# Designing a nanobody against a DUF6626 family protein

The target, a DUF6626 family protein from Pseudomonadota (possibly one domain of it): MNNQTALNEIYNTLSNIGVVDTKREFYIDWLNRSEGYVRYLKHNNKQPSTDALAICSSKLKHYSKLLQQKKTTKMIELASVFTTYSTKLDLMICDNSTSKWMKQMNERTERTERIERIERIERTVH

The starting nanobody, numbered sequentially along its chain: EVQLQASGGGLVQAGGSLRLSCAASRSILWAYEAGWYRQAPGKQRELVASINSDDDTKYPDSVKGRFAISRDNAENTVYLQMNSLKPEDTAVYYCNTINPLGPEFWGQGTQVTVSS

Co-folded model of the target and the binder:
């Protein structure tokens, strides 16, 4: 599941219970992003950032704790839904972060090997 | 945001009945609590009925057995059925709702006048 799909599921849940009215409101209040972020992502064919996922996850965790304290059946059920989504986002953040540093390691290794090849060539020509 | 519109007030003789409505502008399916309050001239605002997300209700002794709060989530509306009305029930009635993730919202008041 990609970042946009996961956030769309969360948006639909929040919209169904009346927490947000529009995707713009969701992006502003739950991702701490500007109103133009939706258009930016679409125009550039990009996924929401890992930072946006982290902000959403943090807010879900915060409200899950508050909802648990309400003690009604429906609020406890909603808290569980929020915790489930927060856990999903945290796992995606971890996967995204792992992919990022592994890519940086590979690029650094490739750069080092290229430099060593160039230096070997220079010594040979000499 | 939720906008609340209270209606159904009016003039009624003692012993009569009225039904107040509080319509919300969008879904209140998961509202933590909704309530009705009243304020008579020169008095403090007081709670007369509340309903939580599990449909548990609470009433002060002054109206218990005479007033009933209910909720219709499909219509986004909270009701107050007022029976066996007394002159001392004369007041401006207000509704509110508390969204579990946001601030409480208040409706405009509706006047209820009970003549002897």
């Amino acid at each position: 599941m990609n970042n946009q799909t996961a956030l769309n599921e969360i948006y639909n849940t929040l919209s169904n219970i009346g927490v947000v009215d529009t995707k713009r409101e969701f992006y502003i209040d739950w991702l701490n992003r500007s109103e133009g972020y939706v258009r930016y992502l679409k125009h550039n064919n990009k996924q929401p950032s890992t930072d946006a996922l982290a902000i959403c996850s943090s807010k879900l965790k915060h409200y899950s704790k508050l909802l648990q304290q309400k003690k009604t059946t429906k609020m406890i059920e909603l808290a569980s839904v929020f915790t489930t989504y927060s856990t999903k986002l945290d796992l995606m953040i971890c996967d995204n972060s792992t992919s990022k540093w592994m890519k940086q390691m590979n690029e650094r290794t490739e750069r080092t090997e290229r430099i060593e090849r160039i230096e070997r060539i220079e010594r040979t020509v000499h | 945001e939720v906008q609340l519109q209270a209606s159904g007030g009016g003039l009624v003789q003692a012993g009569g009945s009225l039904r107040l409505s509080c319509a919300a502008s969008r879904s209140i399916l998961w509202a933590y609590e909704a309530g009705w309050y009243r304020q008579a001239p020169g008095k403090q605002r007081e709670l007369v009925a509340s309903i939580n997300s599990d449909d548990d209700t609470k009433y002060p002794d002054s109206v218990k057995g005479r007033f009933a709060i209910s909720r219709d989530n499909a219509e986004n509306t909270v009701y107050l059925q007022m029976n066996s009305l007394k002159p001392e029930d004369t007041a401006v009635y207000y509704c509110n709702t508390i969204n579990p993730l946001g601030p409480e919202f208040w409706g405009q008041g509706t006047q209820v006048t009970v003549s002897s």

All structures and binding effects here are model predictions, so experiments might tell a different story.

## Step 1: Y32I and A34N

With Y32I and A34N in CDR1, the nanobody is expected to be a stronger binder, and it becomes the incumbent. Y32 has no steady contact with the target, whereas I32 packs against target K70 and M75, and binder W30 gains target L78. Position 34 makes no lasting contact either way. The added nonpolar packing is a plausible cause, though neither change is tested alone.

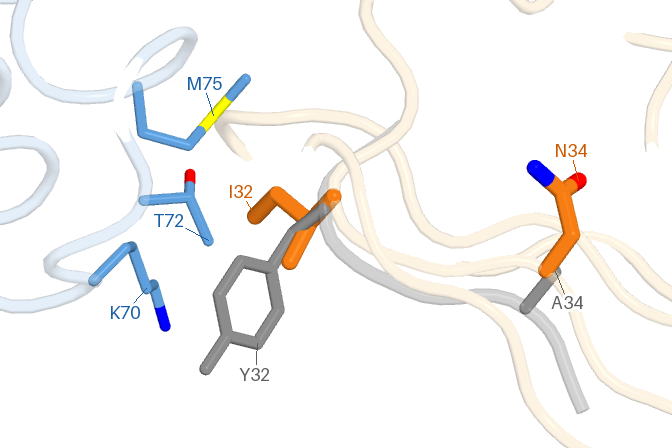
Y32I and A34N near target K70, T72 and M75, with old side chains gray, new ones orange and target residues blue. Each close-up shows one of several predicted models, with close polar atoms joined by dashes; some don't hold up in repeat predictions, and the text doesn't count them.

## Step 2: L29Y and L101V

Combining L29Y in CDR1 with L101V in CDR3 gives a stronger predicted binder, and both changes carry forward. Y29 rests on target K74 as leucine does, and adds a hydrogen bond to it through the binder's backbone. The smaller V101 keeps target V19, W30, Y63 and F82 but gives up L67, which binder P100 picks up. The gain comes even though binder R71 now lies near the similarly charged K74.

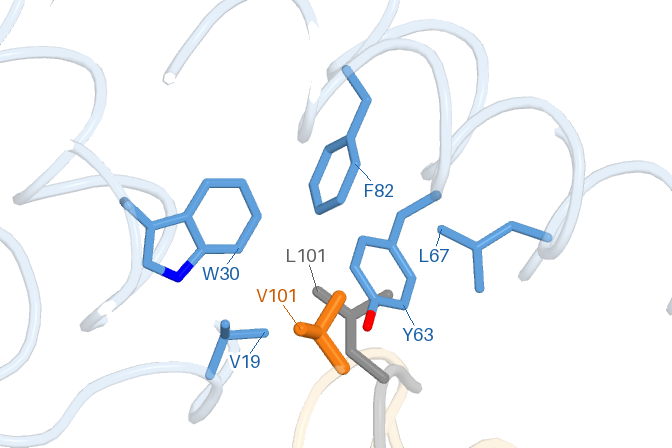
L101V among target V19, W30, Y63, L67 and F82.

## Step 3: Y29K and V101M

Y29K and V101M are expected to make a much weaker binder, so the incumbent stays. K29 only grazes target K74, losing tyrosine's packing and backbone hydrogen bond, while M101 touches the same target residues as valine. Putting one lysine beside another may be the problem, but methionine could share the blame.

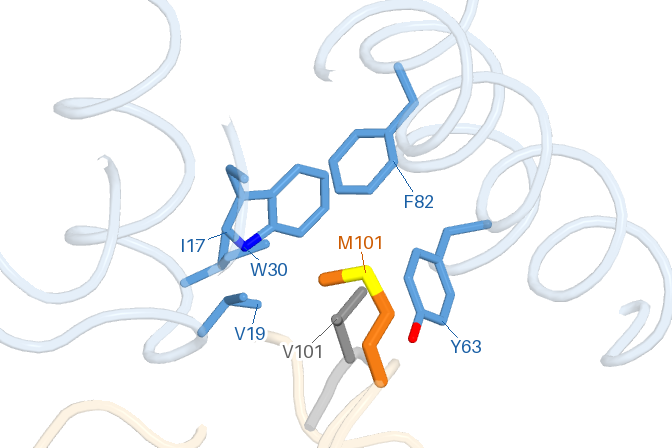
V101M with target I17, V19, W30, Y63 and F82.

## Step 4: P100R

The single CDR3 change P100R yields a far weaker predicted binder and is dropped. Proline sits against target L67 and L78, but with arginine the complex cannot be placed reliably, so there are no new contacts to read. A long, charged side chain probably suits this greasy spot poorly, and the loop may also miss proline's rigidity.

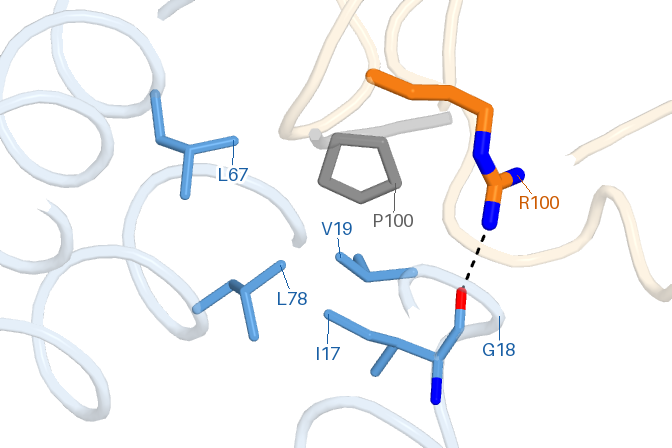
P100R near target I17, V19, L67 and L78.

## Step 5: R26Y and D54N

With R26Y in CDR1 and D54N in CDR2, we expect a much weaker binder, and neither is kept. Position 26 trades a salt bridge with target D21 for packing on N16 and G18. D54 lies against target T72 and T73 and hydrogen-bonds to the T73 backbone, while N54 holds no steady contact. The nanobody shifts, and its I32 leaves target K70 and M75. Losing two polar anchors together may be what unseats it.

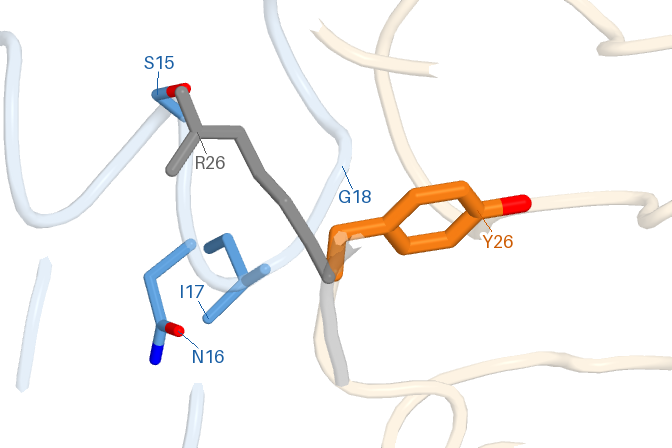
R26Y near target N16, I17 and G18, with the old binder laid onto the new pose.

## Step 6: Y29D and W30M

The CDR1 pair Y29D and W30M is expected to be a weaker binder than the incumbent, which stands. D29 keeps the backbone hydrogen bond to target K74 and swaps packing for a salt bridge. M30 retains target I17, K74 and L78 but loses E77. An exposed salt bridge must compete with water, and may not repay the loss of two aromatic rings.

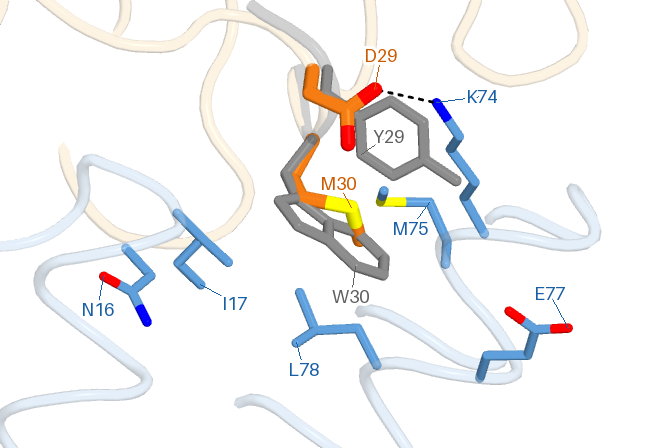
Y29D and W30M near target I17, K74, E77 and L78.

## Step 7: W30S

On its own, W30S in CDR1 makes for a much weaker predicted binder and is set aside. Tryptophan covers target I17, K74, E77 and L78, where serine offers just a hydrogen bond to K74. The pose moves, separating binder Y29 from target K74 and binder I32 from target K70. This suggests that the large ring helps seat the whole loop.

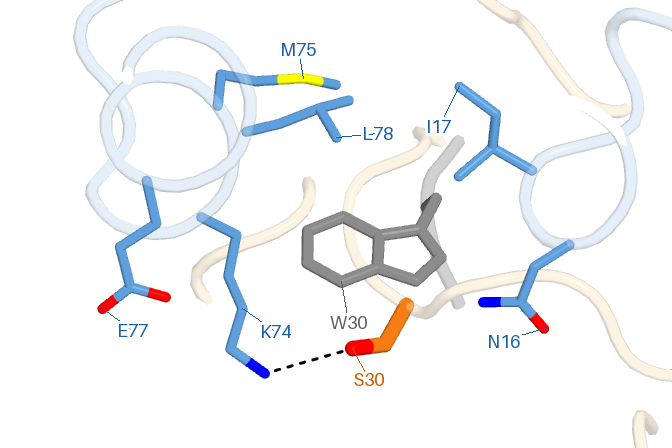
W30S with target I17, K74, E77 and L78.

## Step 8: Y29L and S53T

Restoring leucine with Y29L, alongside S53T in CDR2, is expected to give a far weaker binder, and the incumbent remains. L29 still leans on target K74 but lacks the backbone hydrogen bond. T53, like serine, hydrogen-bonds to target T72 and packs against K74. The lost bond may matter, though these modest differences do not fully explain so large a drop.

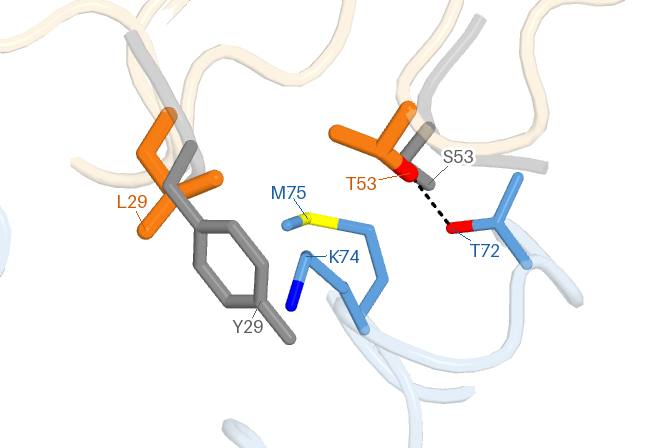
Y29L and S53T beside target T72, K74 and M75.

## Step 9: P103K

P103K in CDR3 is expected to be a stronger binder and becomes the incumbent. Proline has no steady contact here, and lysine only brushes target E25. Nearby, binder P100 gains target I17 and V19 and loses L67, while binder V101 loses target F82. Attraction to the acidic E25 or a resettled loop could be responsible, but the contacts do not decide it.

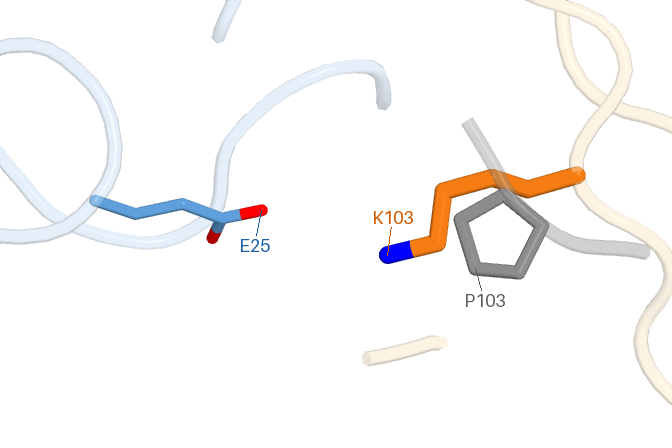
P103K and target E25.

## Step 10: W30V and S53R

Together, W30V and S53R produce a much weaker predicted binder and are discarded. In the incumbent, W30 packs against target I17, K74 and L78, and S53 hydrogen-bonds to target T72 while touching K74 and M75. The variant has no dependable pose. Valine may be too small to replace tryptophan, and arginine would bring bulk and positive charge close to K74.

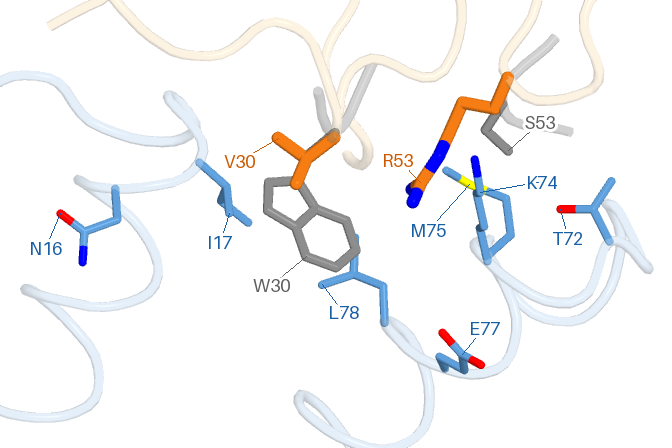
W30V and S53R near target I17, T72, K74, M75 and L78.

## Step 11: R26M and P100F

A much weaker binder is expected from R26M with P100F, so the incumbent holds. M26 touches target I17 in place of the salt bridge to D21. F100 keeps proline's partners, target I17, V19 and L78, and adds Y63, L67 and F82. However, the nanobody shifts, costing Y29 its backbone hydrogen bond and I32 its hold on target L67 and K70. Extra packing at one position can come with losses elsewhere.

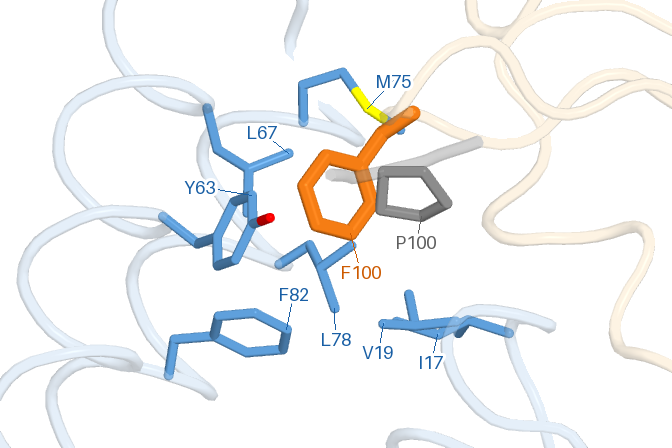
P100F among target I17, V19, Y63, L67, L78 and F82.

## Step 12: I32R

With I32R in CDR1, the design is expected to bind about as well as the incumbent, which keeps its place. Arginine still packs against target K70 and M75, but loses L67 and brings a positive charge near K70. Its long carbon stem may stand in for isoleucine well enough, suggesting some tolerance at this position.

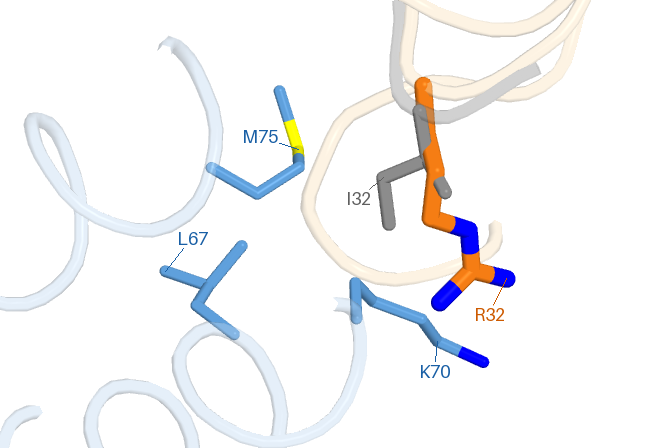
I32R beside target L67, K70 and M75.

## Step 13: R26V and W30Y

R26V and W30Y give a weaker predicted binder and are not carried forward. V26 rests on target G18, without the D21 salt bridge. Y30 keeps tryptophan's contacts, adds target M75 and E77, and hydrogen-bonds to E77. Meanwhile binder Y29 loses its backbone hydrogen bond, and binder N52 leaves target T72. Tyrosine may be a reasonable substitute, but the pairing hides its individual effect.

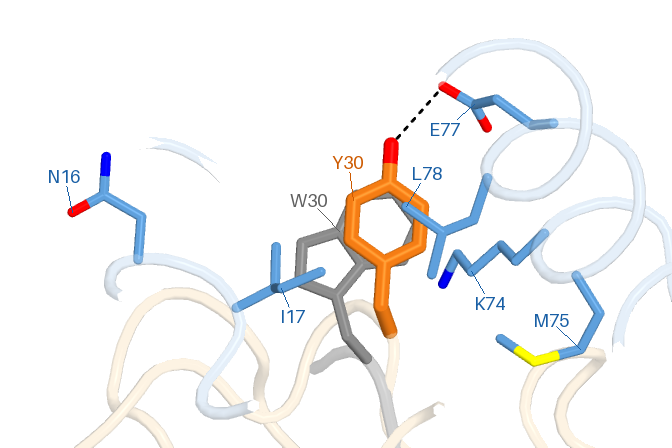
W30Y with target I17, K74, M75, E77 and L78.

## Step 14: W30R and N99T

Pairing W30R with N99T in CDR3 is expected to make a far weaker binder, leaving the incumbent in place. R30 keeps target I17, forms a salt bridge with E77 and hydrogen-bonds to the K74 backbone, but no longer packs against K74 or L78. T99 hardly reaches target G18, whose backbone accepts or donates a hydrogen bond with N99. The new polar contacts apparently cannot offset these losses.

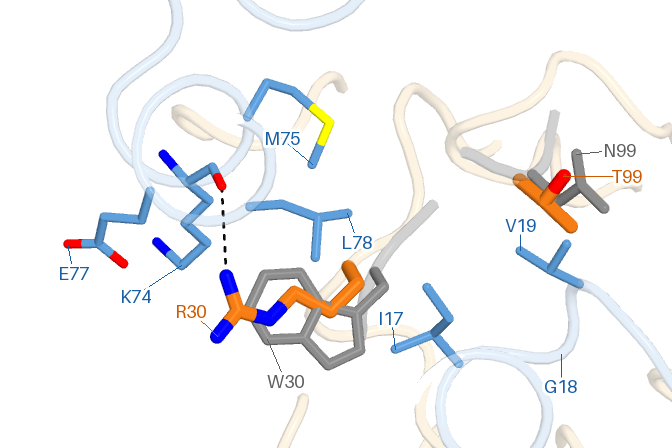
W30R and N99T near target I17, G18, K74, E77 and L78.

## Step 15: D54Y and V101I

The design with D54Y and V101I is expected to be a much weaker binder and is not adopted. Y54 touches target T72 but loses aspartate's packing and backbone hydrogen bond at T73. I101 meets the same target V19, W30 and Y63 as valine. Binder N52 and S53 also lose contacts, so a disturbed CDR2 is the likelier cause, though isoleucine is not cleared.

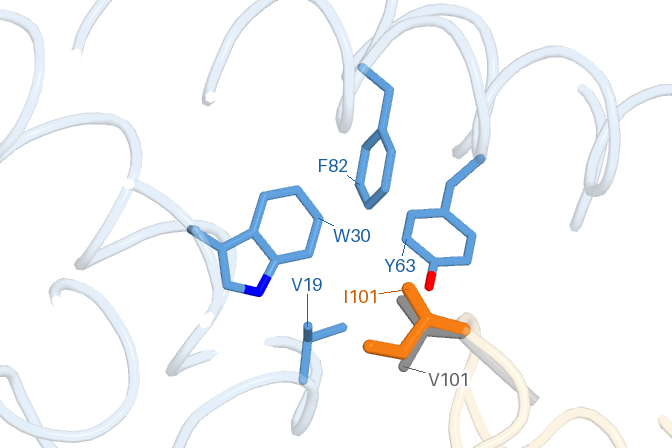
V101I with target V19, W30, Y63 and F82.

## The best design

The best design carries L29Y, Y32I, A34N, L101V and P103K. It has a confidently modelled interface and is expected to be a much stronger binder than the start.

Its sequence: EVQLQASGGGLVQAGGSLRLSCAASRSIYWAIENGWYRQAPGKQRELVASINSDDDTKYPDSVKGRFAISRDNAENTVYLQMNSLKPEDTAVYYCNTINPVGKEFWGQGTQVTVSS

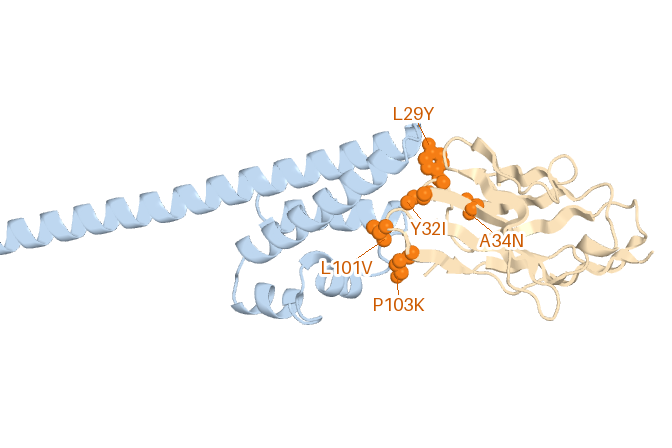
The final complex, with the target pale blue, the binder pale orange and side chains that differ from the start as orange spheres.

## What this target wants

The predictions favor nonpolar packing on the target's helices. Binder position 30 suits a large aromatic, with tryptophan covering target I17, K74 and L78. Tyrosine at 29 lies against target K74, and isoleucine at 32 covers target L67, K70 and M75, although arginine is tolerated there. In CDR3, compact P100 and V101 fit the patch formed by target I17, V19, W30, Y63 and L78, and lysine is preferred over proline at 103, near target E25.

The favored designs also keep their polar anchors on the target's loops and the adjoining helix: binder R26 with target D21, N99 with the G18 backbone, S53 with T72, and D54 with the T73 backbone. These are only ever changed in pairs with other positions, so their individual worth is uncertain.

The clearest things to avoid are a small polar residue at binder position 30 and arginine at 100. With less certainty, the predictions also argue against positive charge at 29 or 53, beside target K74, and against trading a polar anchor for more packing.